# Editing a minibinder against Immunity protein 30

The target is Immunity protein 30 from Arcicella.

Target sequence: MNDKLYSRLYEIRYVLDDNIEEYKALFEEMYDNKDSTTFRKFCSVLLDESPSGNTSDIYAMWKEYVENYFDVTTNVGTYIYELLLNVDAFIPQAEFILQMSIIRILNNKNNIPIFLEIIPTIHSEHHSNYIIIKKLIENIKSEGRSTFWLDTILDGMP

Starting binder: MTDAERIAEYRRQLDELVARAARKPRVSQADAEAFQDAIQELADLLGEDYEDVADEVSFALREKRKQ

A model of the two together, with the target as the first chain:
């Protein structure tokens, strides 16, 4: 069942304007039937939108499901770890959504020690993902996007 | 002071922080701490997530730097 839902969702992800209601319904059905493969599937069906993408239906839905999927008030470390393990699923078609997700995490001081505790594992055991993460954070700096803690984060990365 | 007055005061503080931070290429440690504290207080008063308020402030800082 989830493979058929995923295949359809993957197929329509490029034609959001015509299919947004079906996309939302499939996403919700996958969430209702979630298993250990579902989070990576969600990452792979996201698509960046026009320059107003911060307020797109897809990004809003993604934020809502992340909060519910991980219970981030008690499990923010699990969310950060799973996100960093799956950054490659966002690339190249959802790089902006990934960047926004990382900025949102790292603009809270309380998340920075947790992020920096996880990063050595990503660096040593998932090195290609570490390269994506490091480049993305460096791109935030070069694009003039403001994170409050950017220098602290870059100084703490291997 | 009413919640509305407290909200207005924290918004004013954040506007001042944004203006000050926008004149520098990086957010100083002191400014980052002040952002964290004011954003948390404003989020609590509004009943919003810290992260949503922080996103608005971060966007405002970026827009101010373009000026």
């Amino acid at each position: 069942m989830n493979d058929k839902l995923y295949s359809r969702l993957y197929e329509i992800r490029y034609v959001l304007d015509d299919n947004i209601e079906e996309y939302k319904a499939l996403f919700e059905e996958m969430y209702d039937n979630k298993d250990s493969t579902t989070f990576r599937k969600f990452c792979s069906v996201l698509l960046d939108e026009s320059p107003s993408g911060n307020t797109s239906d897809i990004y809003a839905m993604w934020k809502e499901y992340v909060e519910n999927y991980f219970d981030v008030t008690t499990n923010v470390g699990t969310y950060i770890y799973e996100l960093l393990l799956n950054v490659d699923a966002f690339i190249p078609q959802a790089e902006f959504i990934l960047q926004m997700s990382i900025i949102r995490i790292l603009n809270n001081k309380n998340n920075i020690p947790i992020f920096l505790e996880i990063i050595p594992t990503i660096h040593s055991e998932h090195h290609s993902n570490y390269i994506i993460i490091k480049k993305l954070i460096e791109n935030i700096k070069s694009e003039g996007r403001s994170t409050f803690w950017l220098d602290t984060i870059l100084d703490g990365m291997p | 002071m009413t919640d509305a007055e407290r909200i207005a005061e924290y918004r004013r503080q954040l506007d001042e922080l944004v203006a000050r931070a926008a004149r520098k290429p990086r957010v100083s440690q002191a400014d980052a701490e002040a952002f964290q504290d004011a954003i948390q207080e404003l989020a609590d008063l509004l009943g919003e997530d810290y992260e949503d308020v922080a996103d608005e402030v971060s966007f405002a800082l970026r827009e101010k730097r373009k000026q």

Every structure here is computed, and every verdict on binding comes from a prediction of the interface rather than a measurement.

## 1. Q36R + D44A

In helix 2 of the binder, Q36 lies against target K109 and hydrogen-bonds to its backbone and to N108, while D44 has no steady partner. Does Q36R + D44A bind better than the template, our best design so far?

No, predicted binding is far worse, and the variant cannot be placed reliably. Arginine beside the positive K109 is a plausible cause, but this step does not separate the two edits.

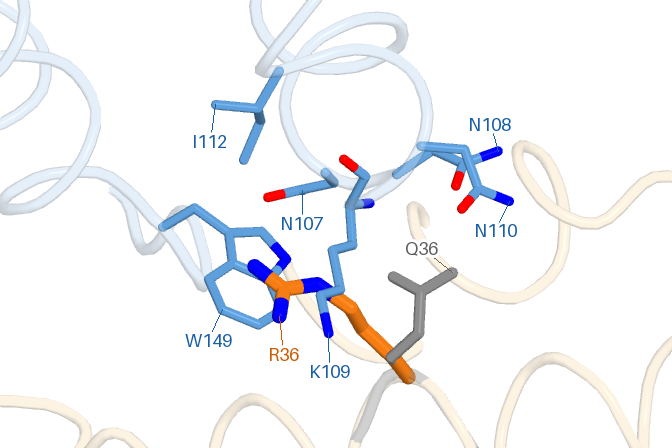
Q36R overlaid on the template's pose near target N108, K109 and W149, with the old side chain gray, the new one orange and target residues blue. Dashes in these pictures mark polar contacts in a single prediction; only those that persist from model to model count as bonds in the text.

## 2. Q36R + S58Q

Binder S58, in helix 3, touches target F148 and hydrogen-bonds to the S146 backbone. What happens to affinity when S58Q accompanies Q36R, again replacing the glutamine beside target K109?

Predicted affinity falls, and the pose is uncertain. Both losses so far share Q36R, which makes it a suspect, though glutamine may also be too long for the serine's place.

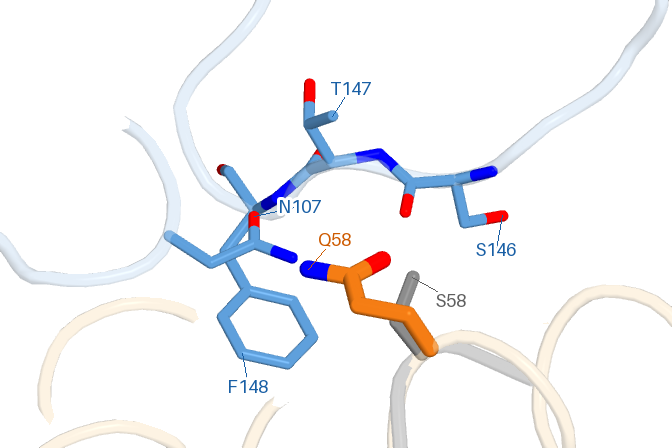
S58Q on the template's pose, with target N107, S146 and F148.

## 3. E33W + A54D

Binder E33, in helix 2, forms a salt bridge with target K109 and rests against W149. A54, in helix 3, just grazes target N107 and F148. Is E33W + A54D at least as good as the template?

No, it is predicted to fall far short, with no dependable pose. Tryptophan cannot make the salt bridge, and aspartate brings a charge near an aromatic ring; either could be costly.

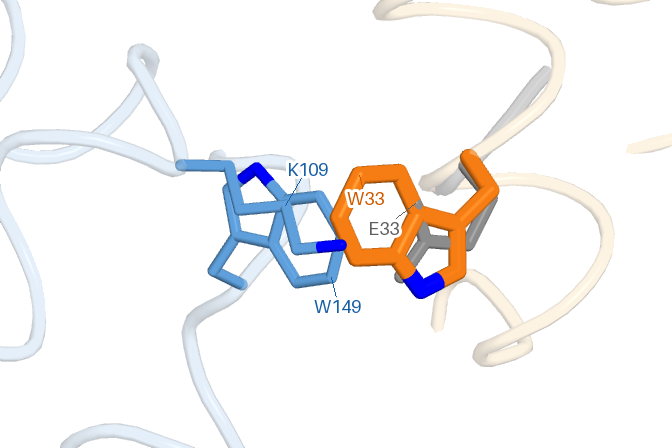
E33W on the template's pose, with target K109 and W149.

## 4. D49W + S58N

The binder's loop residue D49 sits near a like charge, target E67, and S58 bonds to the target's S146 backbone beside F148. Is D49W + S58N predicted to be an improvement?

No, it is a large step backward, and no trustworthy complex emerges. Any relief from removing the repulsion may be outweighed by bulk in the loop or crowding at position 58.

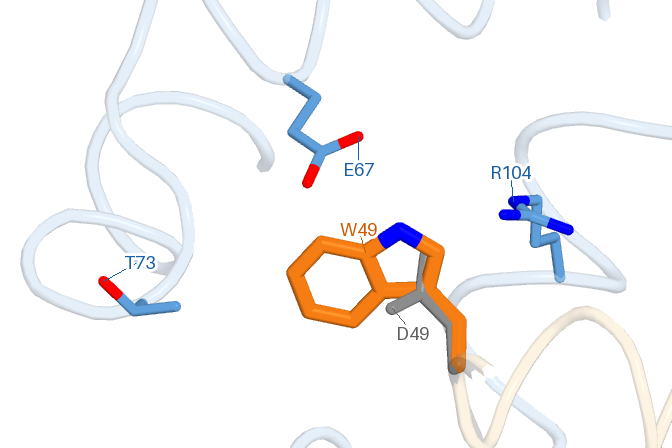
D49W on the template's pose, with target E67, T73 and R104.

## 5. E51D

In helix 3, binder E51 leans on target R104 and hydrogen-bonds to N108. Is the E51D variant worse at binding?

No, it is predicted to be about equivalent, and the template stays. The shorter acid keeps both contacts and adds a backbone hydrogen bond to R104, while binder Q36 loses its bond to N108. Gain and loss may cancel.

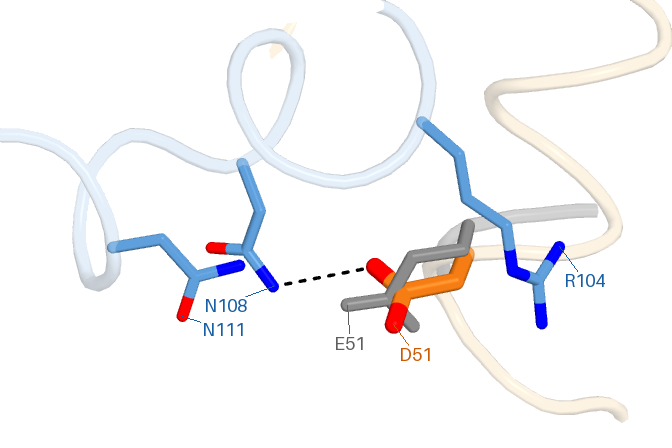
E51D with target R104, N108 and N111.

## 6. D52Y + R65Y

Along binder helix 3, D52 forms a salt bridge with target R104, and R65 hydrogen-bonds to target S146. If we make D52Y + R65Y, do we lose affinity?

Yes, predicted affinity drops sharply, leaving the pose in doubt. Two flat, neutral rings probably substitute poorly for charged side chains at these polar sites, though we cannot apportion the damage.

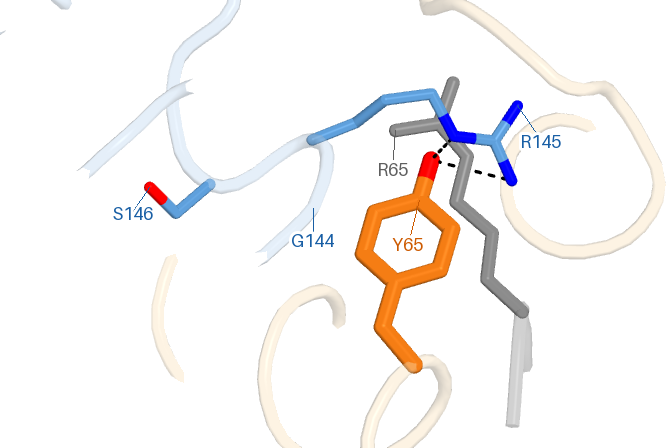
R65Y with target G144, R145 and S146.

## 7. E33D + L61P

Binder E33 pairs with target K109 beside W149, and L61, in helix 3, touches target S146. Does E33D + L61P make the binder bind better?

No, it is predicted to bind much worse, without a credible pose. Proline lacks the backbone hydrogen that a helix needs, so it may distort helix 3. The shorter acid might also struggle to reach K109.

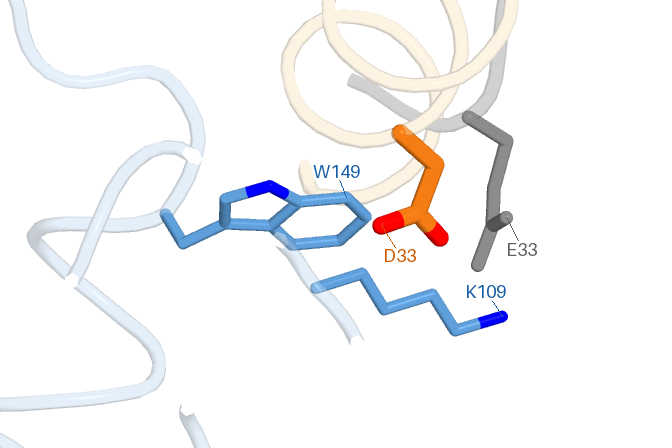
E33D on the template's pose, with target K109 and W149.

## 8. Y50R

At the start of helix 3, binder Y50 lies against target N108 and hydrogen-bonds to the N107 backbone. What happens to affinity with Y50R?

Predicted affinity falls steeply, and the placement is unreliable. Arginine can donate hydrogen bonds too, so the cost may lie in losing the rigid ring or adding positive charge near a lysine- and arginine-rich surface.

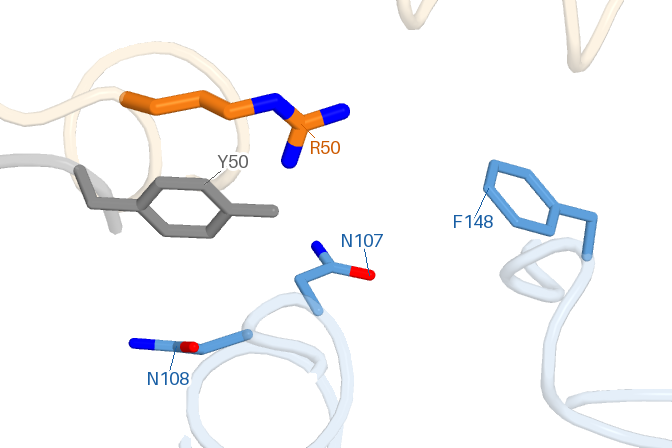
Y50R with target N107, N108 and F148.

## 9. F35Y

Binder F35, in helix 2, is one of several nonpolar residues around target F148. We need to match the template at least: does F35Y clear that bar?

No, it falls far short in the prediction, which finds no convincing pose. The only addition is a hydroxyl, suggesting that this spot lacks either the room or a partner for a polar group.

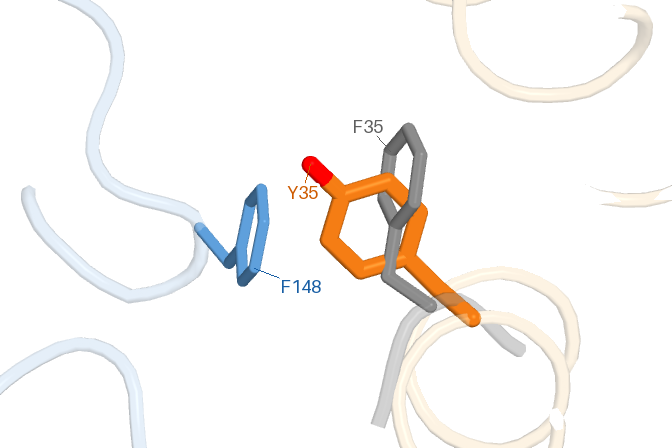
F35Y on the template's pose, with target F148.

## 10. R62T

Binder R62, late in helix 3, rests against target R145, which carries the same charge. Is R62T predicted to improve on the template?

Yes, it is an improvement, and it becomes the template. Threonine still touches R145 but is neutral, so the likely gain is keeping the contact while shedding the repulsion.

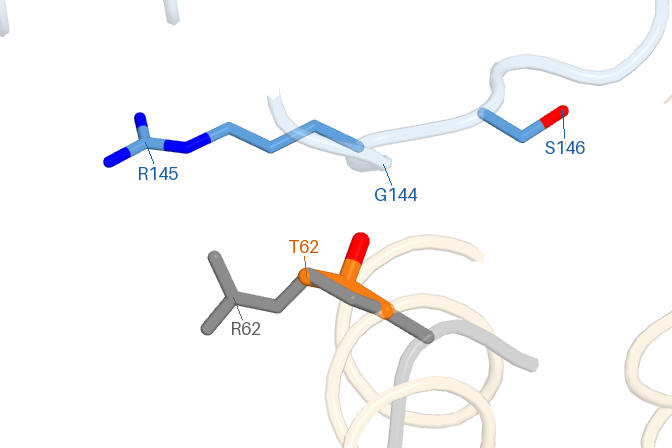
R62T with target G144, R145 and S146.

## 11. I39F + S58L

Binder I39, in helix 2, and S58 both touch target F148, and in this template S58 hydrogen-bonds to target N107. Is I39F + S58L worse at binding?

Yes, it is predicted to be far worse, and its pose is unsettled. Two larger side chains may overfill the space around F148, and leucine cannot offer the serine's hydroxyl.

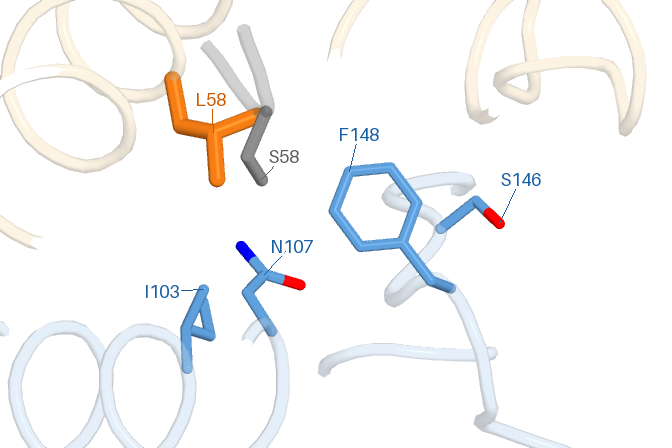
S58L with target I103, N107, S146 and F148.

## 12. V27E + A32S

The binder's loop residue V27 touches target F148, and A32, in helix 2, meets both F148 and W149. If we make V27E + A32S, do we lose affinity?

Yes, the predicted loss is large, and no reliable complex forms. Both edits put polar groups against aromatic rings, where giving up water probably earns little in return.

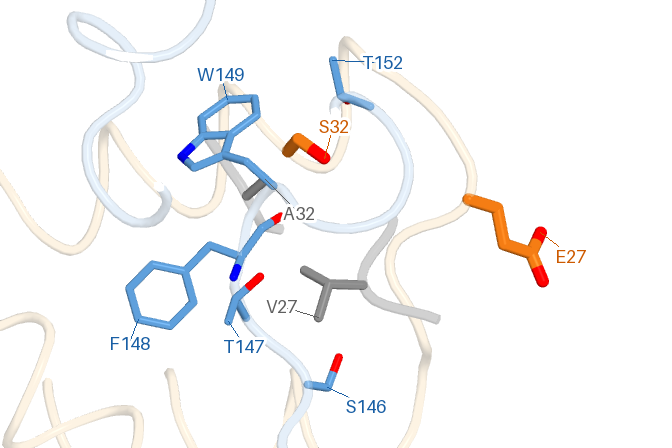
V27E and A32S on the template's pose, with target F148, W149 and T152.

## 13. E33K

Binder E33 still holds its salt bridge to target K109 and its contact with W149. Does E33K make binding better?

No, predicted binding is far worse, with no believable pose. This lone edit turns attraction to K109 into likely repulsion. Together with the tryptophan and aspartate variants, it suggests that both negative charge and reach matter, although those two came with other edits.

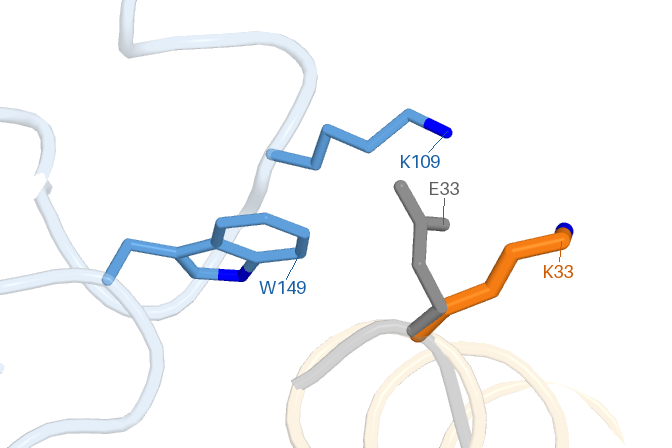
E33K on the template's pose, with target K109 and W149.

## 14. I39K

Binder I39 presents a branched hydrocarbon side chain to target F148. What happens to affinity when I39K is introduced?

Predicted affinity plunges, and the binder's position is uncertain. Lysine would bring a charge into a nonpolar cluster. Since the variant with phenylalanine also lost, shape may count here as well as greasiness.

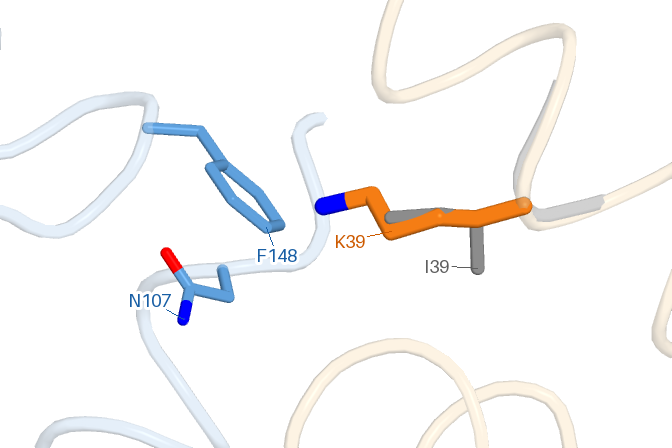
I39K on the template's pose, with target N107 and F148.

## 15. A32V + S58V

Binder A32 sits against target F148 and W149, while S58 touches F148 and bonds to N107. Is A32V + S58V at least as good as the template?

No, it is predicted to fall well below it, and cannot be placed with confidence. Valine branches close to the backbone, which suits helices poorly and may crowd F148. Every S58 replacement so far is larger than serine and appears in a losing variant, though never alone.

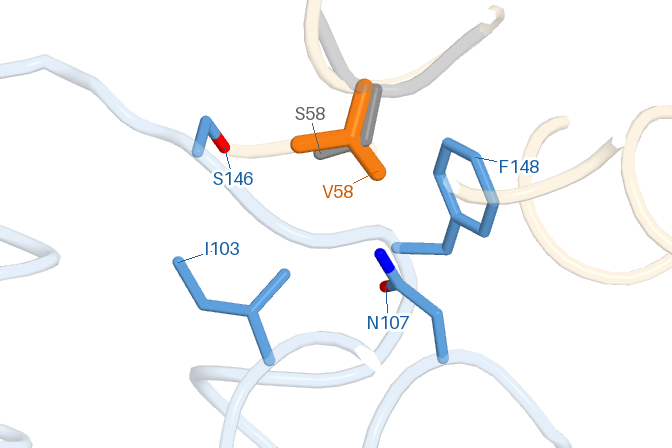
S58V on the template's pose, with target I103, N107, S146 and F148.

## 16. F35M + D49F

Binder F35 lies against target F148, and D49 remains near the like-charged target E67. Is F35M + D49F predicted to be an improvement?

No, it is a major setback, with a doubtful pose. Flexible methionine may not reproduce the fit of a phenyl ring. An aromatic residue at 49 again fails to help, though its own effect is not isolated.

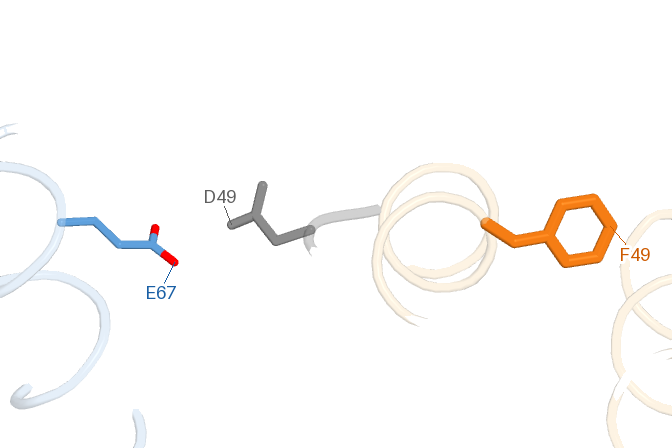
D49F on the template's pose, with target E67.

## 17. V27I + E51D

Binder V27 touches target F148, and E51 lies along target R104, hydrogen-bonding to it through the backbone and also to N108. Is V27I + E51D worse than the template?

No, it is predicted to be better, and both edits carry forward. I27 brushes target S146, T147, F148 and D151, while D51 keeps the glutamate's contacts. Elsewhere, binder D49 gains a salt bridge with target R104, and binder D55 gains one with target K63.

These bridges may explain the gain. E51D alone made little difference in step 5, which points toward V27I or the combination, but the template has changed since then.

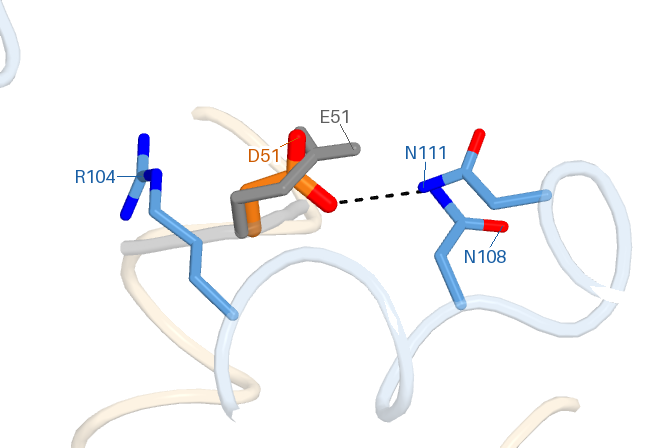
E51D with target R104, N108 and N111.

## 18. A32N + Y50R

Binder A32 nestles against target F148 and W149, and Y50 touches target N108 and bonds to the N107 backbone. If we make A32N + Y50R, do we lose affinity?

Yes, predicted affinity falls. Yet N32 keeps both aromatic contacts and adds a hydrogen bond to the F148 backbone, and R50 reproduces the tyrosine's contacts. Binder Q36 loses its bond to target N108, and the bridge to target K63 passes from binder D55 to D52.

The contacts do not clearly explain the loss. Y50R is a suspect because it was harmful alone, although this pair costs less than that edit did on the starting design.

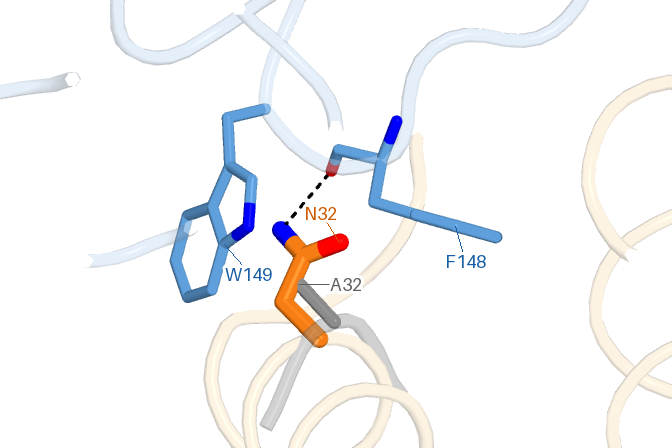
A32N with target F148 and W149.

## 19. Q29L + Q36S

In binder helix 2, Q29 only skims target W149, while Q36 lies against target K109 and hydrogen-bonds to its backbone and to N108. Does Q29L + Q36S make the binder bind better?

Yes, predicted binding goes up, and this variant becomes the template. L29 settles against W149, and S36 hydrogen-bonds to W149 while still touching K109. Binder P25 gains a backbone hydrogen bond to target K141, and binder A54 and D55 engage target N107.

Binder D49 escapes the repulsion from target E67, though D51 no longer rests on target R104 and D55 loses its bridge to target K63. A fuller grip on W149 is a likely reason for the gain, but neither edit can claim it alone.

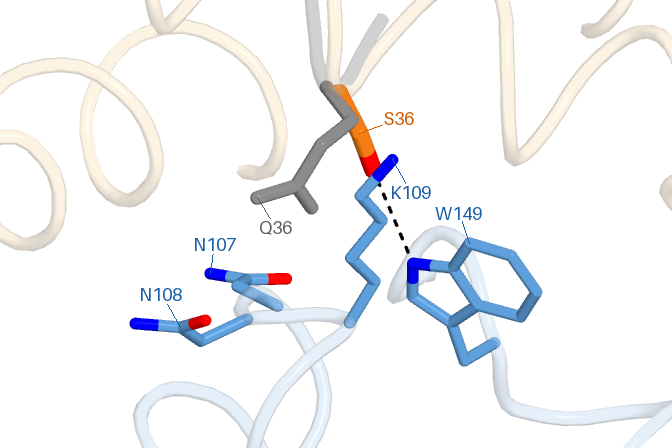
Q36S with target N107, N108, K109 and W149.

## What this target wants from a binder

The best design carries V27I + Q29L + Q36S + E51D + R62T. It is predicted to bind far better than the start, and its modelled interface is a confident one.

Final binder: MTDAERIAEYRRQLDELVARAARKPRISLADAEAFSDAIQELADLLGEDYDDVADEVSFALTEKRKQ

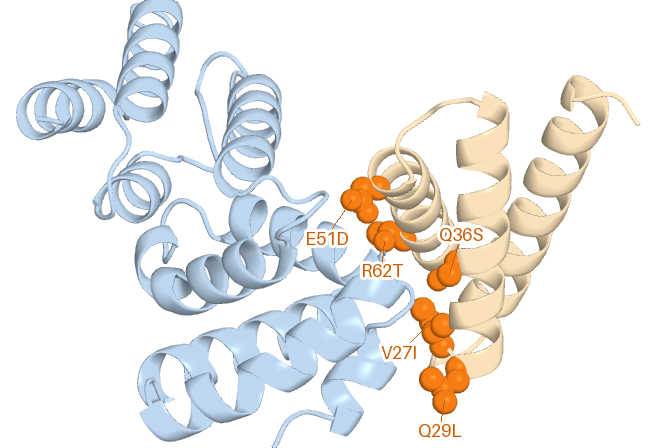
The final complex, with the target pale blue, the binder pale orange and the side chains that differ from the start as orange spheres.

The predictions favor a close-fitting, mostly nonpolar cradle for target F148, built from binder I27, A32, F35, I39 and V57, with a small serine at 58 that also bonds to target N107. Beside it, target W149 is met by binder L29, A32 and E33, and by a hydrogen bond from S36.

Around this core, they favor complementary charges. Binder E33 and D37 pair with target K109; binder D49, D52 and D55 with target R104; and binder R26 with target D151 and D155. Neutral T62 suits the place beside target R145. Binder Y50 and D51 supply hydrogen bonds to target N107 and N108, and binder T62 and R65 to target S146.

The predictions argue against lysine at 33 or 39, arginine at 50 or 62, and even an added hydroxyl on F35. On weaker evidence, from paired edits, they also disfavor arginine at 36, larger residues at 32 or 58, a charge at 27, aromatics in place of the acids facing target R104, and proline within helix 3.